The chemical problem at this site on the DUF1524 domain-containing protein from Lactobacillaceae is a mixed surface. Greasy helical side chains lie among charged ones, next to strands and loops with exposed backbone, and any polar group that a binder strips of water needs a new partner. The binder here is a helical miniprotein of 88 residues. All structures and binding outcomes are computational estimates, and none has been measured.

Target sequence: MSQVRNHDIAWLEKDHGIRDLLLEQGNIHHIFPKAYLKNHGFSQTQYNQTANYIWITQPRNLQINDRAPKDYLSDPKITEFGTDASFASNAIPQSLKNDDYNDYQAFLSERRKLMANKIHAYFNEL

Starting binder: ESKIDKIFDYAAEYLFNDFDNIDKSKKKLEKKLLEKGLFKDKKFVKMIVNALKKFYFKQFGLGDFLDDDDDDDEELLKYYFKFLKSLN

In silico complex, binder last:
């Protein structure tokens, strides 16, 4: 069984481990929603980037809907659950809180670095 | 910049791209690592890139959580990176 880190927190959740939520309800979704990016002229290859995917619960996904990150991450219904620890656990840059579609490529570049660095740090500590 | 640092820099650049074509992403990383002389053995670089991809994807909930071979992938990566550190 994968040890998808018992200490890692699912994004936009306070205290639930990612493993616990895999047994209940959740799936991968787009951080910049597909419909949002498509409406701004992005193609499927552009919005289906690995760095734009995240595992979240169904309730959080419904609250996100098709909004820009700056809009859904400023929504009190979502900020109630969005801790700095959940961003760090999922290699999501804090700058996402200010992002719209114009920031998408910079977001991808930053998140790719954070994703690589999380594993890099693990192997550097050995 | 160490060889390990470069491997993770290239992983950041090439591994997390088109989700609908993960094999293409793996092959781009393999090609880059060979071109830069970080690996000489095509078979070995394929093993390392495959282990990195599987380990990363499981870490972020993007892979098969019921797959039991992530311990083997982790041990391969540990062995190789410890070996690279010892050459310093």
């Amino acid at each position: 069984m994968s040890q998808v880190r018992n200490h890692d927190i699912a994004w936009l959740e306070k205290d639930h481990g990612i493993r616990d939520l895999l047994l209940e309800q959740g799936n991968i979704h787009h951080i910049f929603p597909k419909a949002y990016l498509k409406n701004h002229g992005f193609s499927q290859t552009q919005y289906n980037q690995t760095a734009n995917y995240i595992w979240i619960t169904q309730p959080r996904n419904l609250q996100i809907n098709d909004r820009a990150p700056k809009d859904y991450l400023s929504d009190p219904k979502i900020t109630e659950f969005g801790t700095d620890a959940s961003f760090a656990s999922n290699a999501i840059p804090q700058s996402l809180k200010n992002d719209d579609y114009n920031d998408y490529q910079a977001f991808l570049s930053e998140r790719r670095k954070l994703m690589a660095n999380k594993i890099h740090a693990y192997f550097n500590e050995l | 910049e160490s060889k390990i640092d470069k491997i993770f820099d290239y992983a950041a650049e090439y591994l997390f791209n088109d989700f609908d074509n993960i094999d293409k992403s793996k092959k781009k990383l393999e090609k880059k690592l060979l071109e830069k002389g970080l690996f000489k053995d095509k078979k070995f670089v394929k093993m390392i890139v495959n282990a990195l991809k599987k380990f990363y994807f499981k870490q972020f909930g993007l892979g098969d959580f019921l797959d039991d071979d992530d311990d083997d992938d982790e041990e391969l990566l540990k062995y190789y990176f410890k070996f690279l550190k010892s050459l310093n």

Mutations always refer to the binder, and each mutant is built on, and compared with, the best design so far.

The first mutant combines p.Phe8Ile, p.Asn17Gly and p.Phe65Leu. Phe8, in helix 1, rests on target Ile119, His120 and Phe123; loop residue Asn17 hydrogen-bonds to target Thr50 and Arg112; Phe65, in another loop, touches target Leu22. The modelled interface is essentially unchanged, so the starting design stays. Ile8 keeps the same partners and Gly17 keeps the backbone bonds to Thr50, which may explain the tolerance, while Leu65 makes no lasting contact.

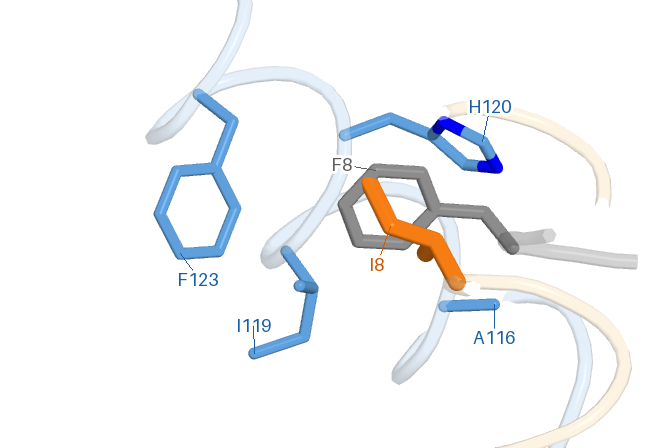
p.Phe8Ile beside target Ile119, His120 and Phe123, with the old side chain gray, the new one orange and target residues blue. In every panel, a dashed line is a polar contact in that particular model; the text follows the consensus of the predictions, so the two can differ.

Next come p.Phe8Tyr, p.Phe19Gly and p.Lys85Arg. Loop residue Phe19 lies against target Ile28, Thr50 and Tyr53, and Lys85, in helix 4, hydrogen-bonds to the target's C-terminal backbone. The predicted effect is strongly negative, leaving no reliable binding mode. Glycine removes an entire ring from a largely nonpolar patch, a plausible cause, though the other mutations may contribute.

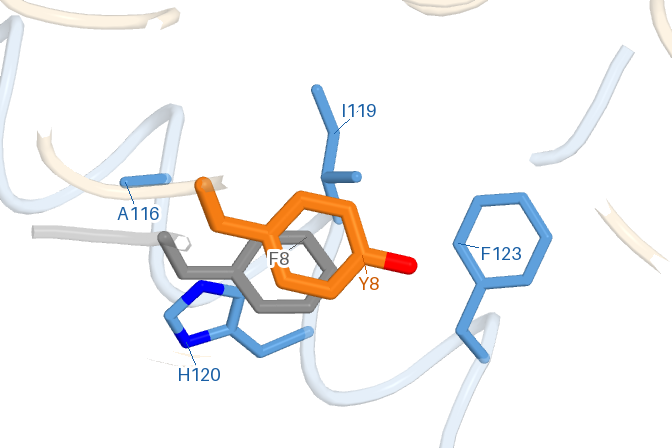
p.Phe8Tyr with target Ala116, Ile119, His120 and Phe123.

Another mutant carries p.Phe60Glu, p.Asp70Glu and p.Lys85Val. Phe60, in helix 3, nestles among target Asn90, Ala91, Met115 and Lys118, while loop residue Asp70 has no steady partner. The modelled interface deteriorates severely, and the binder cannot be placed with confidence. Burying a carboxylate beside methionine is probably costly, and valine cannot supply lysine's side-chain hydrogen bonds.

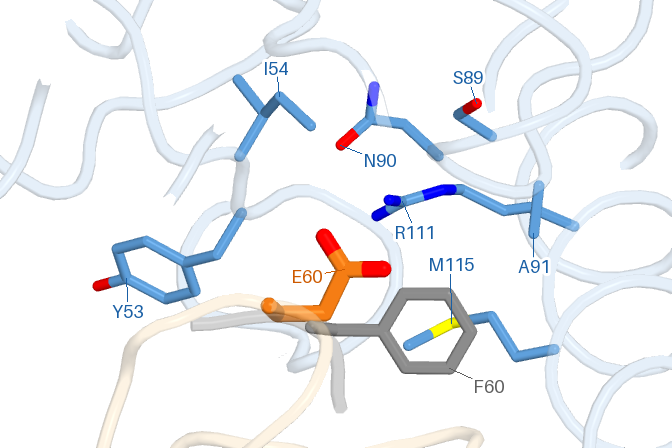
p.Phe60Glu, laid onto the earlier design's pose, near target Asn90, Ala91 and Met115.

With p.Asp5Ser, p.Phe57Ser and p.Phe60His, the pocket-filling Phe60 changes alongside Asp5, which hydrogen-bonds to target His120, and Phe57, which covers target Thr50. The set is predicted to weaken binding greatly. No trustworthy complex emerges, perhaps because both greasy rings give way to smaller, polar groups.

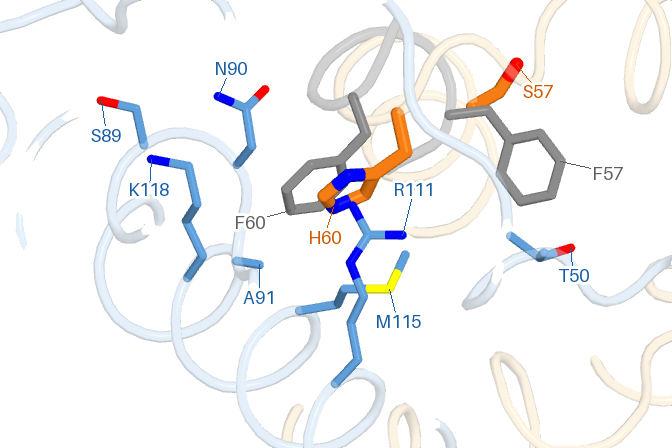
p.Phe60His and p.Phe57Ser with target Thr50, Asn90, Ala91 and Met115.

Now take p.Gln59Lys, p.Gly61Asn and p.Phe65Leu. Gln59, in helix 3, touches target Arg5, Lys118 and Ile119 and hydrogen-bonds to target Asp8. Loop residue Gly61 only grazes target Ile28 and Trp55, and Phe65 leans on target Leu22. The modelled interface improves, and this becomes the best design so far. Asn61 now lies against Trp55 and Leu65 against Ile28 and Tyr53, while Lys59 merely brushes its neighbours, Asp8 among them. Fuller coverage of the target's strands is a likely reason, but leucine brought no net gain in the first mutant, and no single mutation can claim the credit.

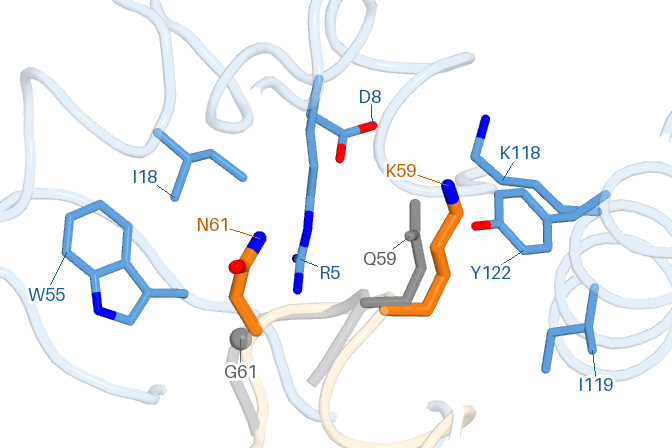
p.Gln59Lys and p.Gly61Asn near target Arg5, Asp8, Trp55 and Lys118.

Onto that background go p.Phe16Ile, p.Tyr56Phe and p.Leu62Phe. Loop residue Phe16 contacts target Ala116 and Ile119; Tyr56, in helix 3, meets target Thr50, Met115 and Ile119; Leu62 sits on target Ile28 and Tyr53. Predicted binding weakens sharply, with no dependable placement of the binder. All the replacements are hydrophobic, so shape or the missing hydroxyl may matter beyond simple greasiness.

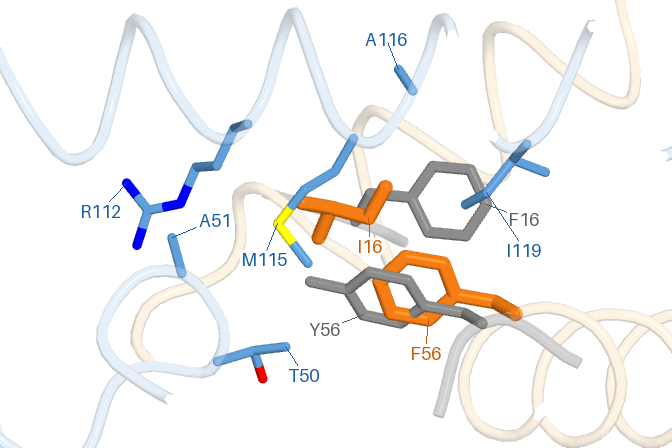
p.Phe16Ile and p.Tyr56Phe with target Thr50, Met115, Ala116 and Ile119.

The combination p.Phe8Met, p.Tyr56His and p.Leu77Met alters Tyr56 along with Phe8 and helix 4's Leu77, both of which touch target Phe123. Its predicted effect is heavily negative, and the docking becomes uncertain. Histidine may be too short and polar to cover target Met115 and Ile119, and flexible methionines may pack less firmly.

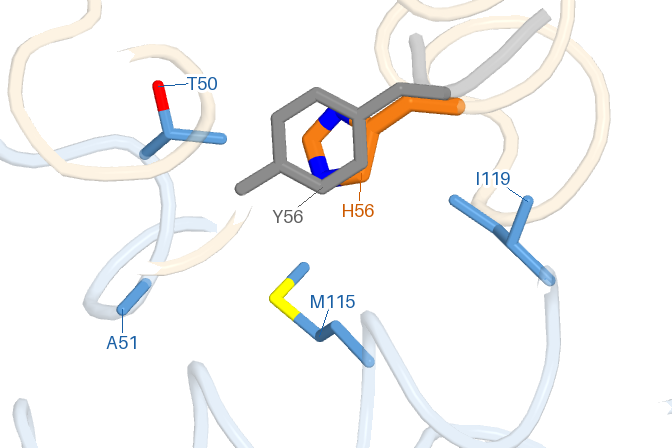
p.Tyr56His beside target Thr50, Met115 and Ile119.

In p.Phe60His, p.Leu62Val and p.Lys82Arg, the old residues contact, respectively, the pocket around target Met115, the target's Ile28 and Tyr53, and its terminal Leu126. The modelled interface deteriorates badly and has no convincing geometry. Histidine again features at position 60, consistent with a preference for a nonpolar ring, though valine's shorter reach could also be responsible.

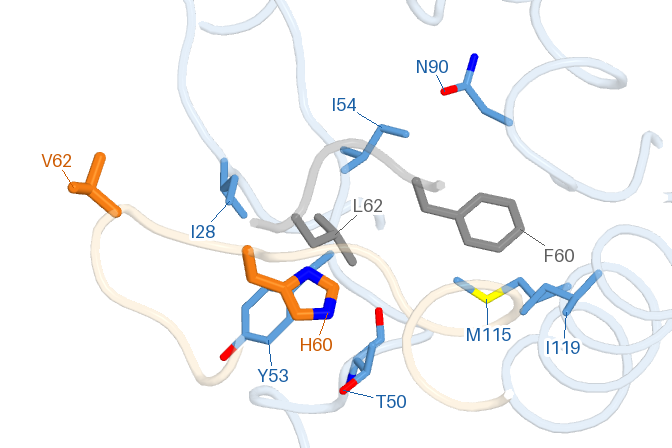
p.Phe60His and p.Leu62Val, laid onto the earlier design's pose, near target Ile28, Tyr53 and Met115.

The next mutant pairs p.Tyr56Phe and p.Leu62Ile with p.Phe81Thr. Tyr56 lies on the target helix bearing Met115, Leu62 on the target's strands, and Phe81, in helix 4, on target Phe123. Binding is predicted to weaken considerably, and no arrangement is reliable. Threonine gives up an aromatic contact, but the subtler mutations cannot be cleared.

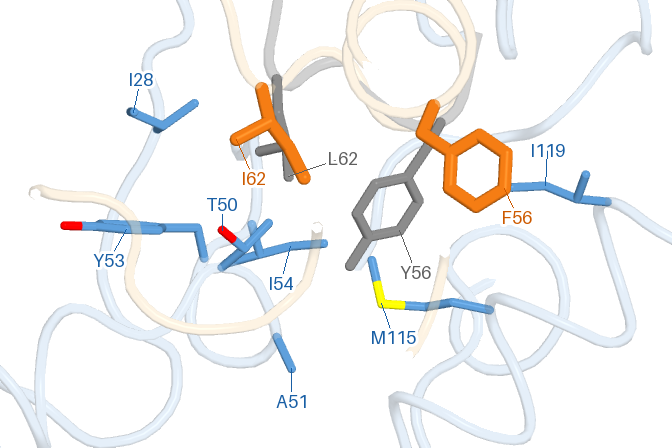
p.Leu62Ile and p.Tyr56Phe with target Ile28, Tyr53, Met115 and Ile119.

Toward the rim lie p.Ile4Gln, p.Ala12Ser and p.Glu74Lys. In helix 1, Ile4 grazes target His120 and Asn124, and Ala12 skims target Ala116; helix 4's Glu74 hydrogen-bonds to target Tyr122. The predicted effect is markedly negative, with no settled binding mode. Such light contacts do not explain so large a loss.

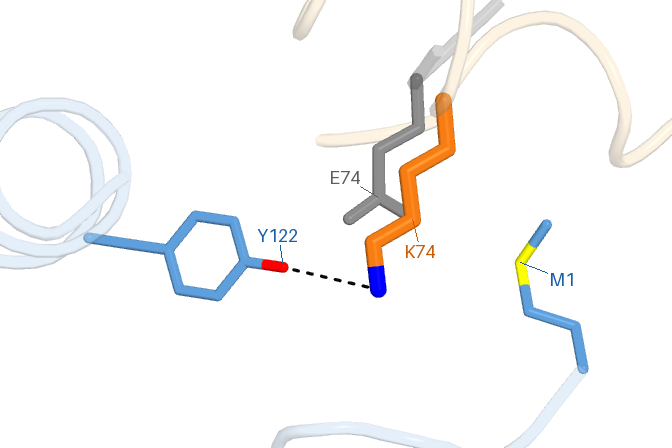
p.Glu74Lys near target Met1 and Tyr122.

Then come p.Asn17Leu, p.Phe55Leu and p.Tyr56Asn. Asn17 by now scarcely reaches target Arg112, whereas Phe55, in helix 3, rests on target Ile119, Tyr122 and Phe123, next to Tyr56 on target Met115. The modelled interface deteriorates drastically, and the binder's position is unresolved. Removing adjacent rings probably leaves the target's hydrophobic helix face poorly covered.

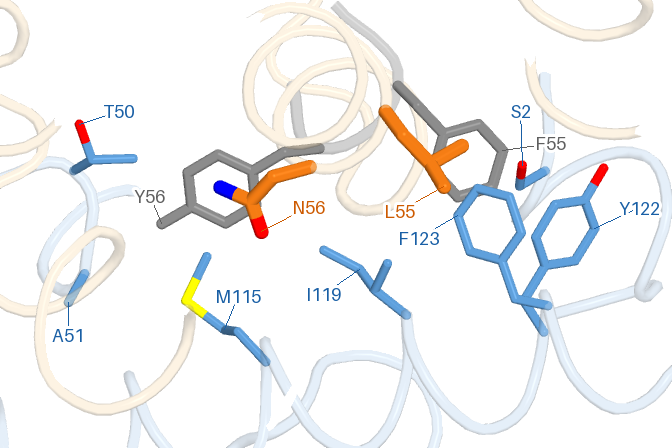
p.Phe55Leu and p.Tyr56Asn with target Met115, Ile119, Tyr122 and Phe123.

The trio p.Phe8Arg, p.Phe55Met and p.Phe57Tyr replaces the rings that share target Ile119 and Phe123, plus the one over target Thr50. It is predicted to weaken binding substantially, yielding no credible complex. Arginine brings charge to a patch where nonpolar isoleucine was tolerated, which may well be unfavorable.

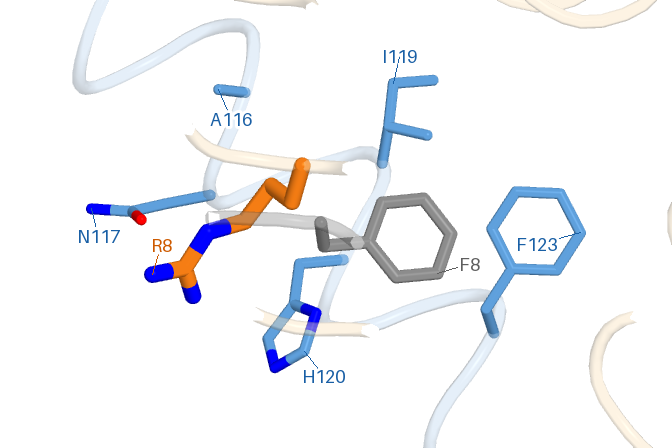
p.Phe8Arg beside target Ile119, His120 and Phe123.

With p.Ile4Thr, p.Phe55Gln and p.Leu77Lys, the residues replaced are Ile4, at the edge of target His120, and Phe55 and Leu77, both against target Phe123. The predicted effect is strongly negative, and the binder shifts. Thr4 meets His120, Gln55 holds only Phe123, and Lys77 hydrogen-bonds to target Tyr122 and touches target Leu126. These contacts apparently cannot repay the lost hydrophobic packing.

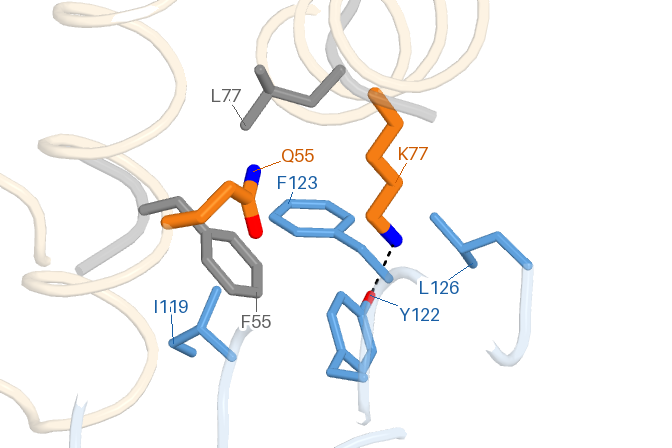
p.Phe55Gln and p.Leu77Lys with target Ile119, Tyr122, Phe123 and Leu126.

Consider p.Asp5Asn, p.Phe81Leu and p.Lys85Met. Asp5 hydrogen-bonds to target His120, Phe81 contacts target Phe123, and Lys85 bonds to the backbone of target Asn124 and Leu126. The modelled interface deteriorates by a wide margin. Leu81 and Met85 both touch Phe123, but Asn5 hardly reaches His120 and methionine cannot replace lysine's bonds, suggesting that these polar anchors count.

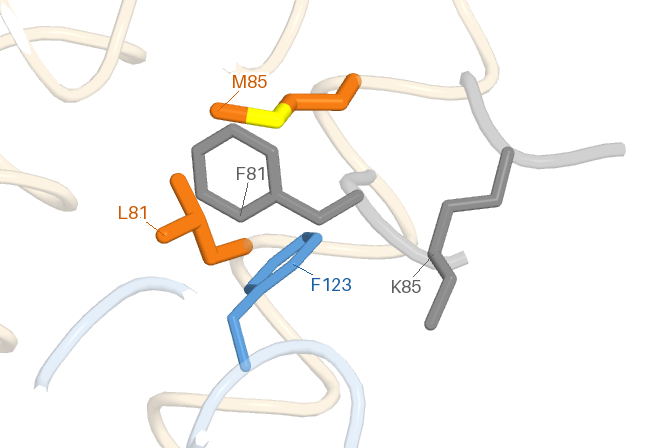
p.Lys85Met and p.Phe81Leu beside target Phe123, with the old binder laid onto the new pose.

Another mutant joins p.Ile48Val to the reversions p.Lys59Gln and p.Asn61Gly. Ile48, in helix 3, has no steady target contact, Lys59 hovers near target Asp8, and Asn61 lies on target Trp55. Predicted binding is much weaker. Gln59 contacts target Arg5 and Ile119, but Gly61 only skims Trp55, and binder Phe55 loses target Phe123. Since Leu65 remains, the earlier gain probably involves position 59 or 61, although Val48 clouds the comparison.

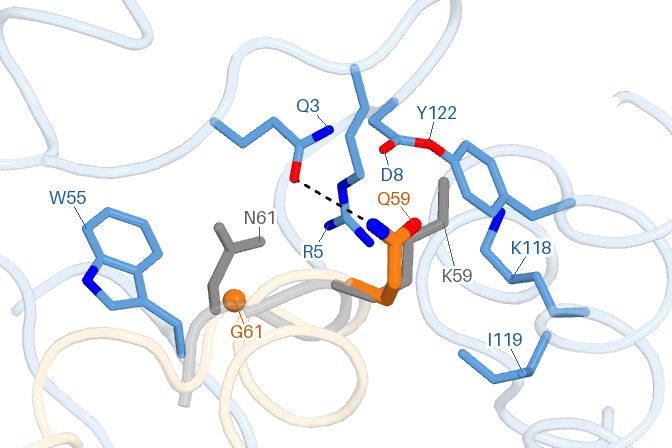
p.Lys59Gln and p.Asn61Gly near target Arg5, Asp8 and Trp55.

Next are p.Phe8Trp, p.Phe16Leu and p.Glu74Leu. Phe8 and Phe16 both touch target Ile119, and Glu74 bonds to target Tyr122. The predicted effect is severely negative, and no well-defined complex forms. Tryptophan may crowd its site, while leucine may underfill the space of Phe16.

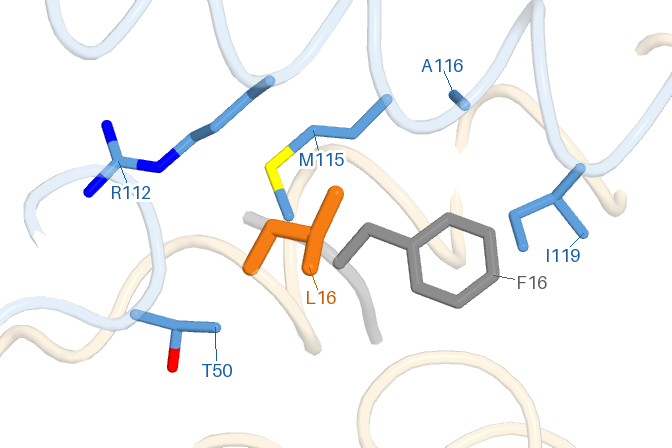
p.Phe16Leu with target Thr50, Arg112, Met115 and Ala116.

The set p.Asn17Gly, p.Lys28Ala and p.Glu74Ile changes Asn17, just brushing target Arg112; Lys28, in helix 2 and without a target partner; and Glu74, bonded to target Tyr122. It is predicted to strengthen binding and becomes the best design so far. Gly17 restores the backbone hydrogen bonds to target Thr50, and binder Phe55 and Lys59 now reach target Val4. Glycine's flexibility may help the loop settle, though the first mutant contained it without net benefit. Neither Ala28 nor Ile74 holds a target contact, so the bond to Tyr122 looks dispensable, and its loss alone is unlikely to explain the earlier results at position 74.

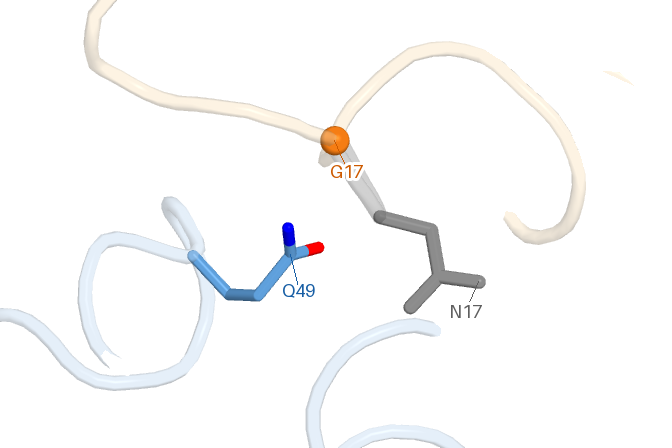
p.Asn17Gly near target Gln49, with the old binder laid onto the new pose.

From there, p.Ile4Val, p.Phe55Ser and p.Lys82Tyr alter Ile4, now against target His120; Phe55, spanning target Val4, Ile119, Tyr122 and Phe123; and Lys82, on target Leu126. The modelled interface deteriorates steeply. Tyr82 keeps Leu126, but binder Val4 loses contact, Ser55 only grazes its patch, and the neighbouring hydrogen bonds to the target's N-terminal segment vanish. The cavity left by the ring is the likeliest cause.

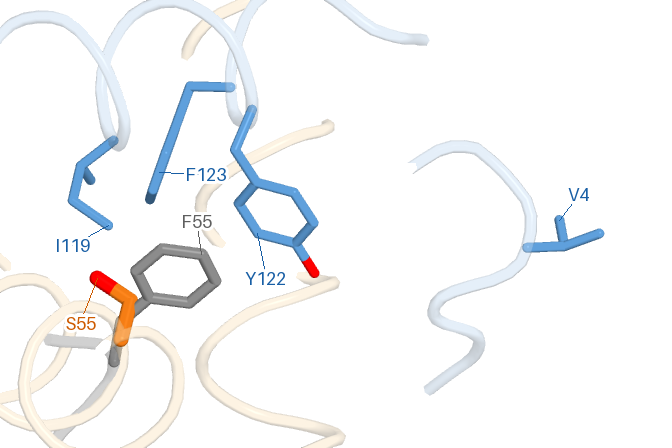
p.Phe55Ser with target Val4, Ile119, Tyr122 and Phe123.

The best design overall carries p.Asn17Gly, p.Lys28Ala, p.Gln59Lys, p.Gly61Asn, p.Phe65Leu and p.Glu74Ile. Its interface is confidently modelled, and its predicted binding is far better than the starting design's.

Final binder: ESKIDKIFDYAAEYLFGDFDNIDKSKKALEKKLLEKGLFKDKKFVKMIVNALKKFYFKKFNLGDLLDDDDDDDIELLKYYFKFLKSLN

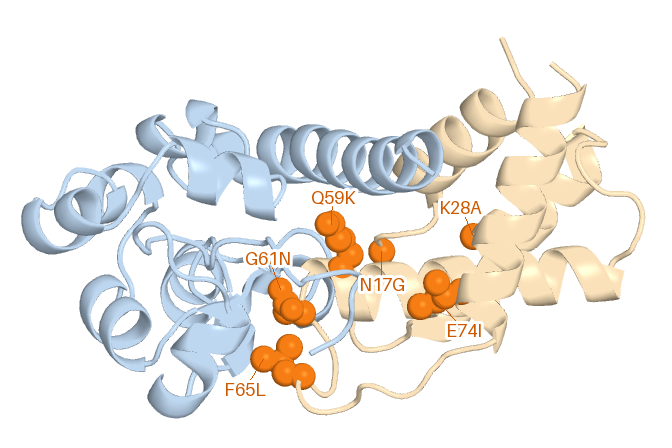
The final complex, with the target pale blue, the binder pale orange and the side chains that differ from the start as orange spheres.

What the predictions favor is close hydrophobic cover of the target's Met115, Ile119, Tyr122 and Phe123. The binder supplies it with aromatic rings at positions 16, 55, 56, 60 and 81, leucine at 77, and phenylalanine at 8, where isoleucine also seems acceptable. Phe19 and Leu62 extend that cover to target Tyr53.

Around this core, the models favor well-placed polar partners: binder Asp5 for target His120, Asp20 for target Gln44 and Asn48, the Gly17 backbone for target Thr50, and Lys85 for the C-terminal backbone. In the final model, binder Lys59 forms a salt bridge with target Asp8 despite the nearby positive charge of target Lys118, and binder Asn61 and Leu65 each hydrogen-bond to target Arg5 and rest on target Trp55.

The predictions argue against shrinking the core rings, making them polar or charged, or stripping the anchors at 5 and 85; even conservative swaps at 16, 56 and 62 appear only in mutants with much weaker predicted binding. Because mutations always came in groups, these preferences remain inferences about any single position.